Client: The target is bacterial large ribosomal subunit protein bL21: MYAVVRLAGEQVFVKPDDIIEVPKLDVVEGSTIRCEDVLLFSDGKDVKVGRPLVDGVSVLAEVLEHGKARKVIVFKMKRRKNYRRKNGHRQGFTRLKIKEISA
The starting binder is a nanobody: QVQLVESGGGLVQAGGSLRLSCVVSGSISNVLMMGWYRQAPGKQRELVAAIFYDGGIGYVDSVKGRFTISKDNAKKTVYLQMNSLKPEDTADYFCNLVPEEDRREWVWGQGTQVTVSS

In silico complex, binder last:
């Protein structure tokens, strides 16, 4: 079971029990949020693609913490660094635990 | 690093067919999703078709029965066979890949233009 959702302006692939990081959301740590912006859903048998959203599917996530991301992978292949804000992963983030995908 | 290069776009008459290819180069880790998106002028990029890590395949309703996504692991290539093309299929078509290890770094190709004339 998995979904592709829109969170914080980005498309994110999620599975139950995942811990993911997204651009910072204006939500309270420890709270639970429900994402209804589901672009795609699979129950493991069939894949449903939204137009643009899949009806009757939502993702429940617990807000674990907010922070500032530090990305270290840039040493491998692309060093261009350039510090355009949109490209920097050092912006604020929200860490979420995916509790369930309700269909 | 992973790079995607699309090819196979062009101008075709309505009712015609095209086959898009997306060659994956670089080191390939576990992949959660590979797919095709499209973007018409003035519109947002939308999913067309995707293949998932579990073998699941999804299509947007407007292309079901006309488009077929497939992959060839030996050639590291993902295809989109586009049959019975319509003018509304005109768009830039983009291949994408979602790696398991860094899901925020979706990988995109540069796109290949498909134009369907009546």
């Amino acid at each position: 079971m998995y979904a592709v959702v829109r969170l914080a302006g980005e498309q994110v692939f999620v599975k139950p029990d995942d811990i993911i990081e997204v651009p910072k959301l204006d939500v309270v740590e420890g709270s639970t949020i429900r994402c209804e912006d589901v672009l795609l859903f699979s129950d493991g048998k069939d894949v449903k693609v939204g137009r643009p959203l899949v009806d009757g599917v939502s993702v429940l996530a617990e807000v674990l913490e907010h922070g500032k991301a530090r990305k270290v992978i840039v040493f491998k292949m692309k060093r261009r660094k350039n510090y355009r804000r949109k490209n920097g992963h050092r912006q604020g983030f929200t860490r979420l635990k995916i509790k369930e995908i309700s269909a | 690093q992973v790079q995607l290069v699309e090819s196979g776009g062009g101008l075709v008459q309505a009712g015609g067919s095209l086959r898009l290819s997306c060659v994956v180069s670089g080191s390939i880790s576990n992949v959660l999703m590979m797919g095709w998106y499209r973007q018409a002028p003035g519109k947002q990029r939308e999913l067309v078709a995707a293949i998932f890590y579990d073998g699941g395949i999804g299509y947007v309703d407007s292309v079901k029965g006309r488009f077929t996504i497939s992959k060839d692991n030996a050639k590291k290539t993902v295809y989109l066979q586009m049959n019975s093309l319509k003018p509304e299929d005109t768009a830039d078509y983009f291949c994408n890949l979602v790696p398991e290890e860094d899901r925020r770094e979706w990988v995109w190709g540069q796109g290949t233009q498909v134009t369907v004339s009546s």
Where do they meet?

Consultant: On target strands carrying Y2, V4, Q11, V12, F13, L40, S42, V47 and V49, and loops carrying K15, G44, K45, D46, G50 and R51. Numbering is sequential along each chain, without an antibody scheme. All structures and outcomes here are model predictions, and experiments might show otherwise.

Client: The first trial is P99L, in CDR3. Does the variant hold the target more tightly?

Consultant: Seemingly yes, in the prediction. Neither proline nor leucine makes a lasting target contact, but the binder's neighbouring E100 gains a salt bridge to target K15. Removing proline may let the loop settle differently. P99L is carried forward.

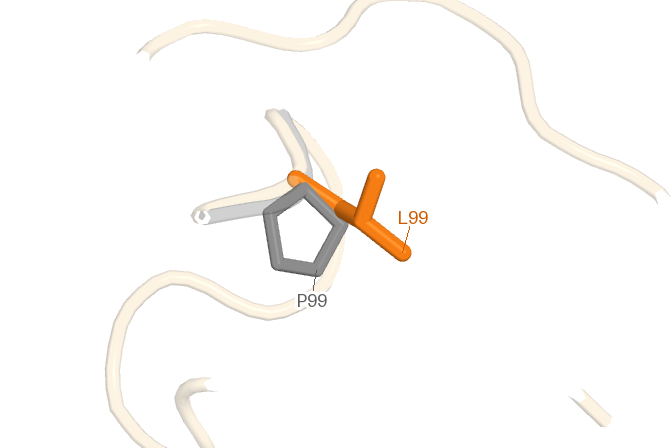
P99L, with the old binder overlaid on the new pose and no target residue near enough to draw; close-ups show old side chains gray, new ones orange and target residues blue. Only one of the repeated predictions is pictured each time, with dashes for its possible hydrogen bonds; a bond that most other predictions lack is treated as absent in the text.

Client: If G56L in CDR2 and R104Q in CDR3 were made together, would binding suffer?

Consultant: No, it is predicted to improve. Glycine only grazes target Y2 and V47, whereas leucine lies against G44, K45, D46 and V47, plausibly filling unused space. Position 104 trades a salt bridge to target E10 and packing on V22 and P23 for packing on I20 and E21, plus a hydrogen bond to E21's backbone. The credit can't be divided, and both changes join the running best.

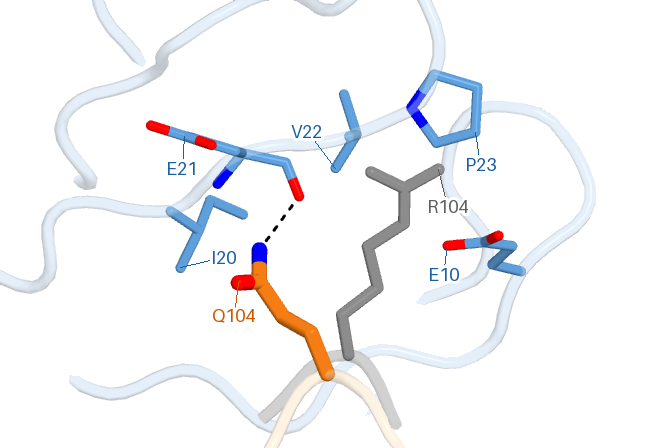
R104Q with target E10, I20, E21, V22 and P23.

Client: How does L32Y in CDR1, with Y59P in CDR2, stack up against the running best?

Consultant: Far behind, as modelled. L32 had rested on target F13 and Y59 had brushed V49; the variant has no reliable placement. Tyrosine might crowd F13, or proline distort the binder's backbone, but this pair can't tell us which.

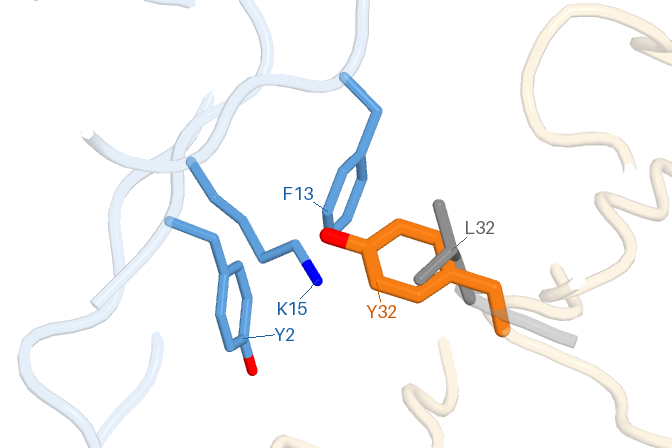
L32Y, overlaid on the earlier design's pose, with target Y2, F13 and K15.

Client: Suppose Q104K were introduced. What would happen to binding?

Consultant: Probably little change, by the prediction. Lysine gives up glutamine's contacts with target I20 and E21, instead touching F13 and forming a salt bridge with D18. The exchange looks even, and Q104 stays.

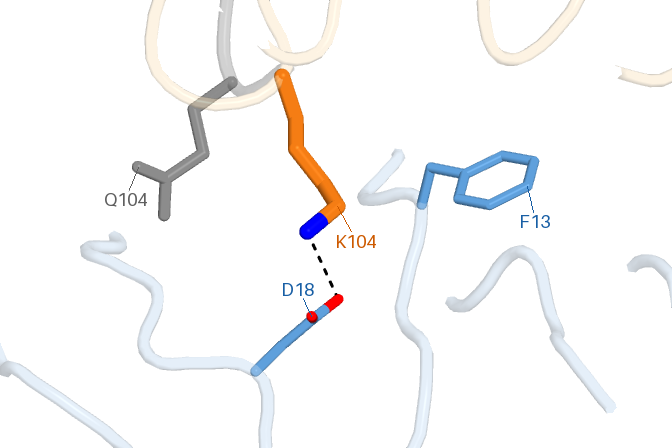
Q104K, with the old binder overlaid on the new pose, beside target F13 and D18.

Client: Is binding better after G58D in CDR2, or not?

Consultant: Not. It's predicted to be much worse. Glycine only skims target V47 and V49, while aspartate presses against them, and putting a charge against greasy side chains is probably costly. Elsewhere, the binder's Q104 gains packing and a backbone hydrogen bond at target F13, and its R103 loses a salt bridge to target D18.

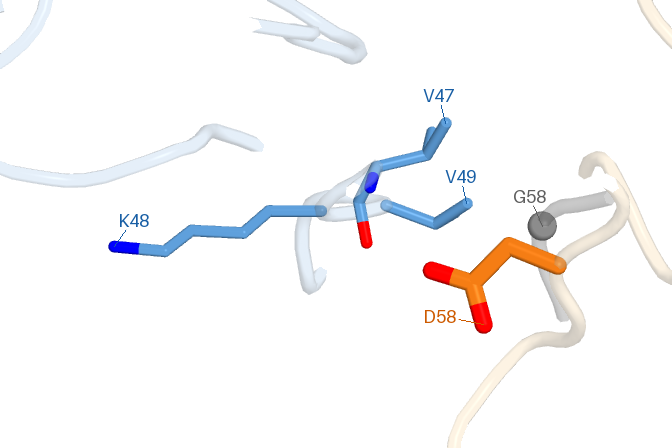
G58D with target V47, K48 and V49.

Client: Does the L56Y variant grip more tightly?

Consultant: Seemingly not; its predicted grip loosens sharply. Tyrosine keeps target G44 and K45, even hydrogen bonding to G44's backbone, but loses D46 and V47. The ring may fit this loop less well than branched leucine. The binder's Q104 and R103 shift as in the previous trial.

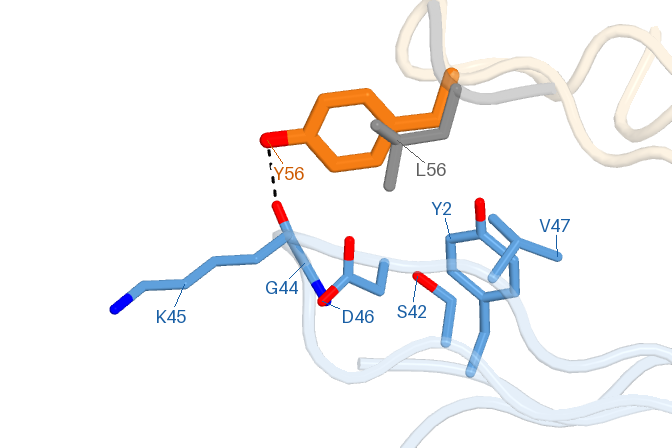
L56Y with target Y2, S42, G44, K45, D46 and V47.

Client: If F52D were made in CDR2, would binding suffer?

Consultant: No, it is expected to hold steady. That is surprising, since phenylalanine nestles among target Y2, F13, L40 and V47, while aspartate keeps only Y2, adding a hydrogen bond. The binder's M33 moves from target F13 to V4, its L47 reaches target L40, and its Q104 bonds to F13's backbone. These gains may compensate, although the binder's Y53 loses target K15 and D54 loses its bond to Y2. F52 stays.

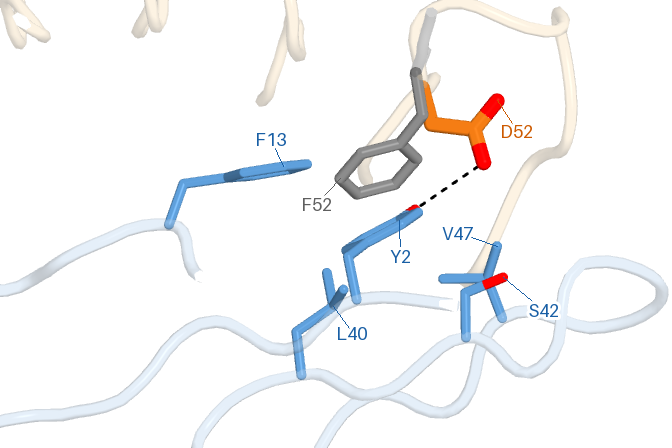
F52D with target Y2, F13, L40, S42 and V47.

Client: How does F52W compare with the running best?

Consultant: Far behind in the prediction, with no convincing bound arrangement. Since the smaller aspartate is tolerated, I infer that the space among target Y2, F13, L40 and V47 accepts phenylalanine but is too tight for tryptophan.

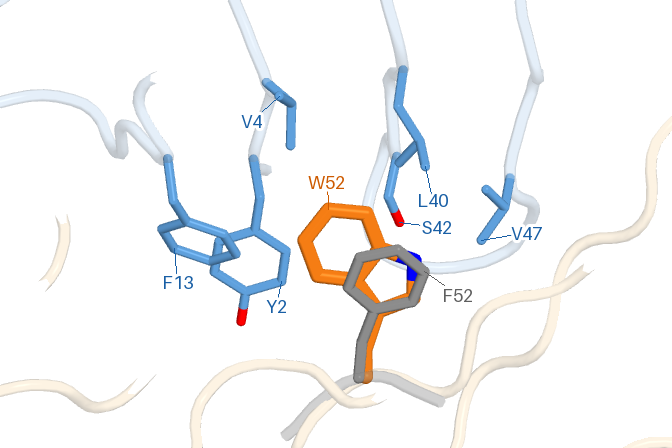
F52W with target Y2, V4, F13, L40, S42 and V47.

Client: Suppose F52D came with I57T, also in CDR2. What would happen?

Consultant: Modelled binding would weaken. D52 again bonds to target Y2, and position 57 only grazes V47 either way. The binder's Y53 loses target Y2, F13 and K15, while its M33 and L47 reach target L40 and V98 reaches F13. As F52D alone is level, the cost seems to come from I57T or the combination, perhaps through a shift of CDR2.

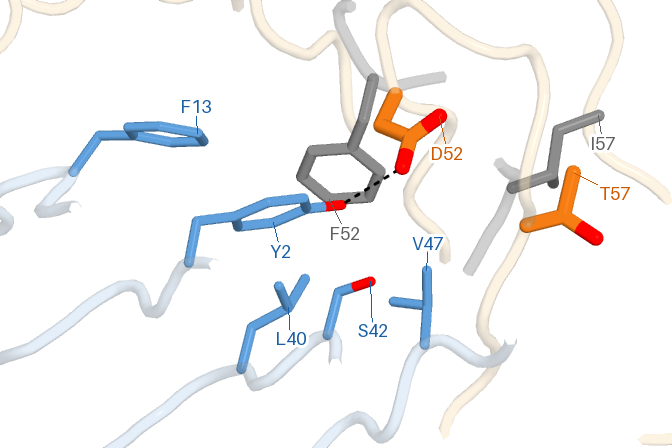
F52D and I57T with target Y2, F13, L40, S42 and V47.

Client: Is binding better after L32Y with L56P, or not?

Consultant: Not. It's computed to be far worse, and the binder finds no dependable position. Both leucines are replaced, one from target F13 and one from the G44 to V47 stretch. Proline could bend CDR2 unfavorably, but L32Y is never tried alone, so the blame is uncertain.

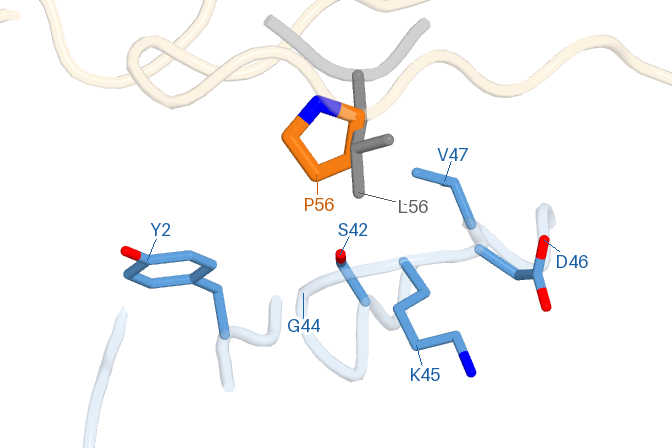
L56P with target Y2, S42, G44, K45, D46 and V47.

Client: Does L32W hold on more tightly?

Consultant: Seemingly not; the predicted grip is much looser. Tryptophan keeps leucine's contact with target F13 and adds K15, so the contacts don't explain the drop. The large ring may simply fit awkwardly.

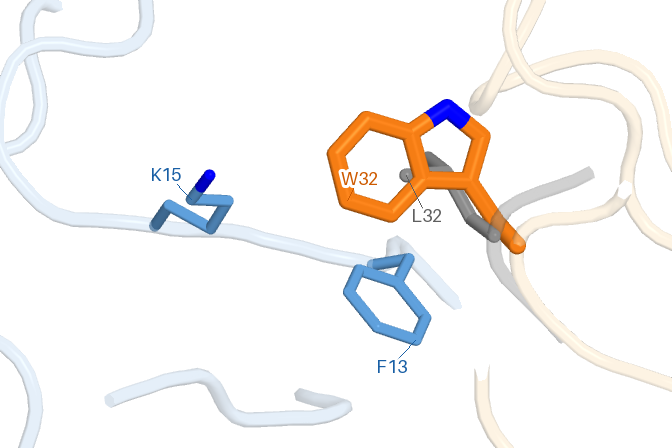
L32W with target F13 and K15.

Client: If Y53R were made in CDR2, would binding suffer?

Consultant: Yes, it is predicted to. Tyrosine lies against target Y2, F13 and K15. Arginine loses that packing and brings a positive charge near K15, which probably repels it. A new contact between the binder's L47 and target L40 evidently doesn't make up for it.

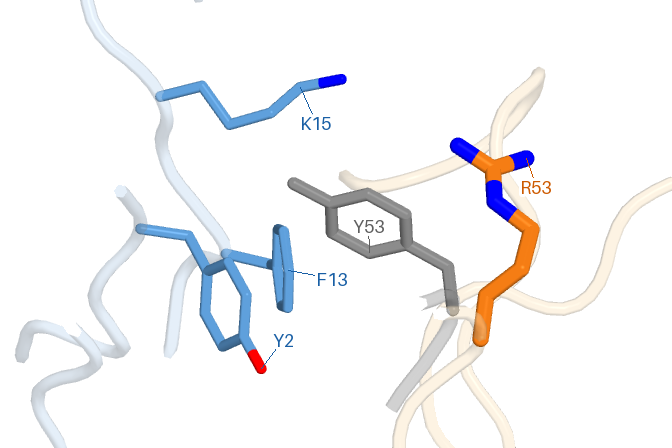
Y53R with target Y2, F13 and K15.

Client: How does L56F stack up against the running best?

Consultant: Far behind, as computed. Phenylalanine keeps target G44, K45 and V47 but loses D46, and the binder's Y53 slips off target K15. Taken with L56Y, this suggests that shape matters here and a greasy side chain alone isn't enough.

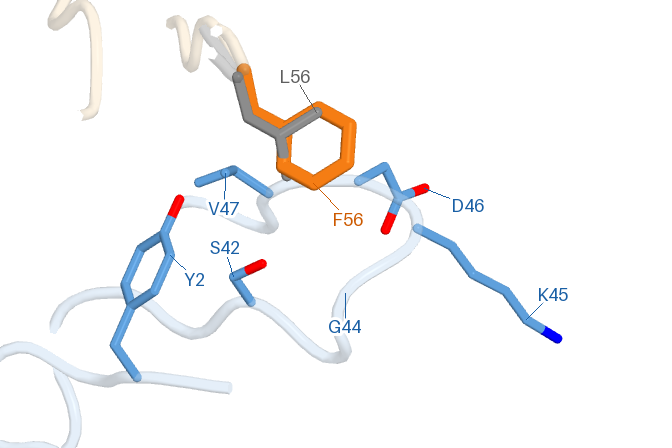
L56F with target Y2, S42, G44, K45, D46 and V47.

Client: Suppose W106D were introduced in CDR3. What would happen?

Consultant: Predicted binding would weaken greatly. Tryptophan covers target V4, Q11 and V12, whereas short, charged aspartate makes no lasting contact. The binder's framework Y37 also loses its hydrogen bond to target Q11, though its V98 gains F13. This patch likely needs broad hydrophobic cover.

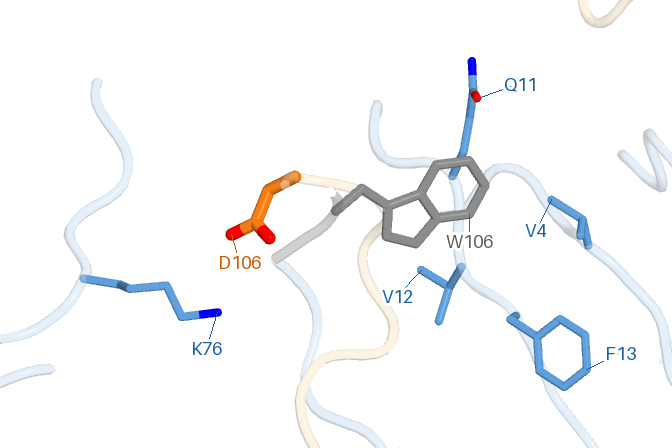
W106D with target V4, Q11, V12, F13 and K76.

Client: Is binding better after L32M with L56D, or not?

Consultant: Not. It's far worse in the prediction, which can't place the binder with any certainty. Methionine is a mild substitute beside target F13, so I suspect aspartate, which puts a negative charge where leucine met target D46 and V47. Neither change is tried alone, though.

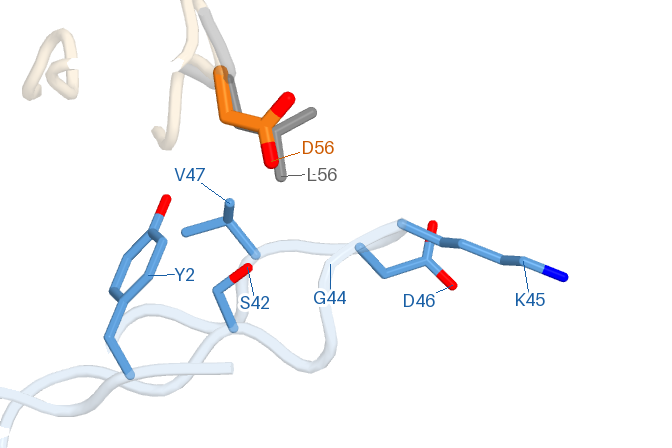
L56D with target Y2, S42, G44, K45, D46 and V47.

Client: Does E100D, in CDR3, hold the target more tightly?

Consultant: Seemingly yes, as modelled, and it is carried forward. Yet the shorter aspartate gives up glutamate's salt bridge to target K15 and hardly reaches it. The binder's Q104 gains packing and a backbone hydrogen bond at target F13, while R103 loses target D18. That same shift accompanies G58D and L56Y, so the contacts alone don't account for the gain.

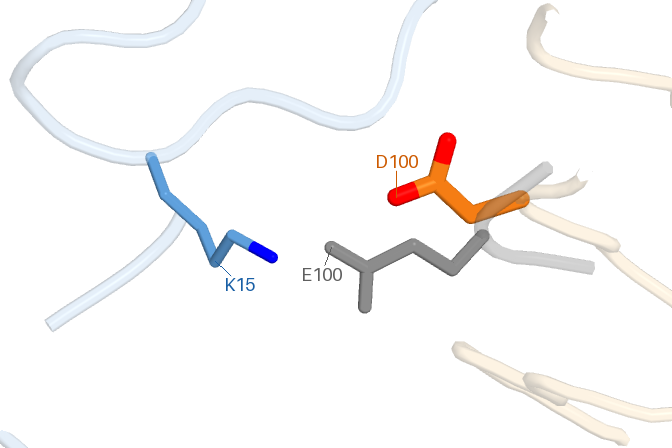
E100D with target K15.

Client: If D54H were made in CDR2, would binding suffer?

Consultant: Yes, severely, the prediction says. Histidine touches and hydrogen bonds to target Y2 just as aspartate does. However, the binder's M33 loses target F13 and Y53 loses K15, while its V60 gains R51. The larger ring may nudge the binder out of position.

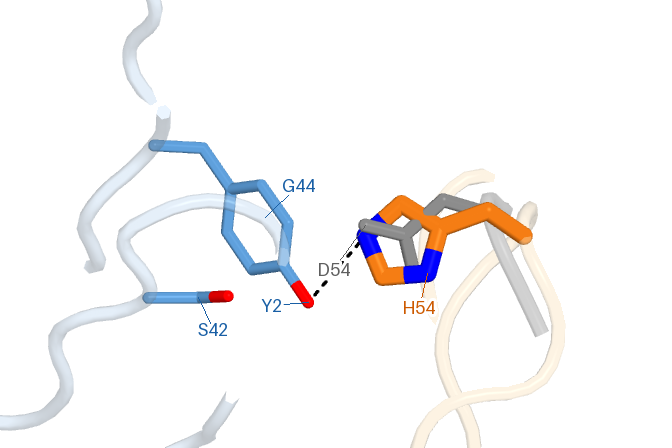
D54H with target Y2, S42 and G44.

Client: How does L32R with Y53W compare with the running best?

Consultant: Behind it, as predicted. Arginine still touches target F13 but sets a like charge near K15. Tryptophan keeps target Y2 and F13 and loses K15. The binder's M33 also loses target F13 and L56 loses D46, while its L47 gains L40. Repulsion would echo Y53R, but either change could be responsible.

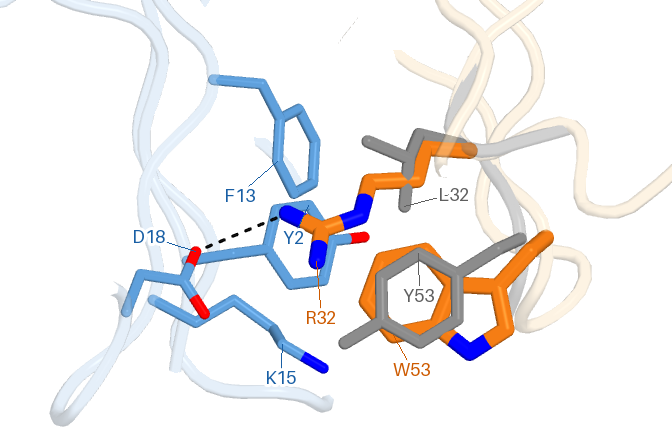
Y53W and L32R with target Y2, F13, K15 and D18.

Client: Suppose D54W were introduced. What would happen?

Consultant: Computed binding would fall steeply, leaving no trustworthy pose. Aspartate had packed and hydrogen bonded against target Y2. With histidine also faring badly, this spot seems to prefer a small side chain, a negative one, or both.

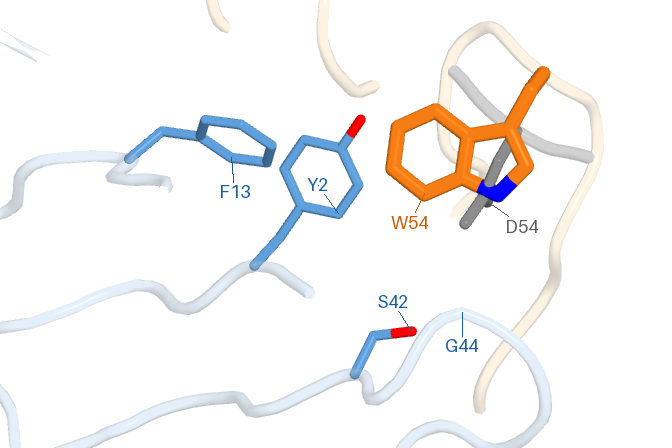
D54W with target Y2, F13, S42 and G44.

Client: Which design is best overall?

Consultant: The one carrying G56L, P99L, E100D and R104Q. It is predicted to bind far better than the start, and its modelled interface is a confident one.
Its sequence is: QVQLVESGGGLVQAGGSLRLSCVVSGSISNVLMMGWYRQAPGKQRELVAAIFYDGLIGYVDSVKGRFTISKDNAKKTVYLQMNSLKPEDTADYFCNLVLDEDRQEWVWGQGTQVTVSS

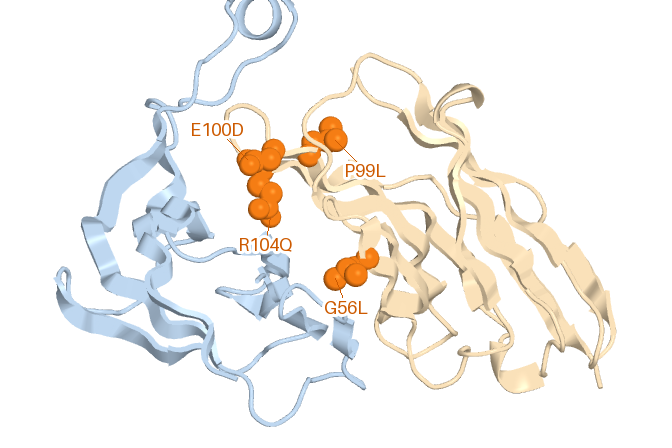
The whole final complex, with the target pale blue, the binder pale orange and side chains that differ from the start as orange spheres.

Client: So what does this target want from a binder?

Consultant: The predictions favor well-fitted cover over target Y2 and F13. The binder's L32 and M33 rest on F13, Y53 spans both, and the small, acidic D54 bonds to Y2. F52 sits among them, although aspartate does about as well there. They also favor leucine at binder position 56 against target G44 to V47, glycine at 58 beside target V47 and V49, and a large aromatic at 106 over target V4, Q11 and V12.

In CDR3, the preference is for leucine over proline at 99 and aspartate over glutamate at 100, with glutamine or lysine at 104. The framework adds contacts that no trial tests directly: Y37 bonds to target Q11, L47 and V60 touch target V49, and D61 pairs with target R51.

The predictions argue against bulkier rings at binder positions 32, 52, 54 and 56, aspartate at 58 or 106, and arginine at 32 or 53 near target K15. Prolines at 56 and 59 are suspect, though tried only alongside L32Y. An extra contact or hydrogen bond does not by itself bring better predicted binding.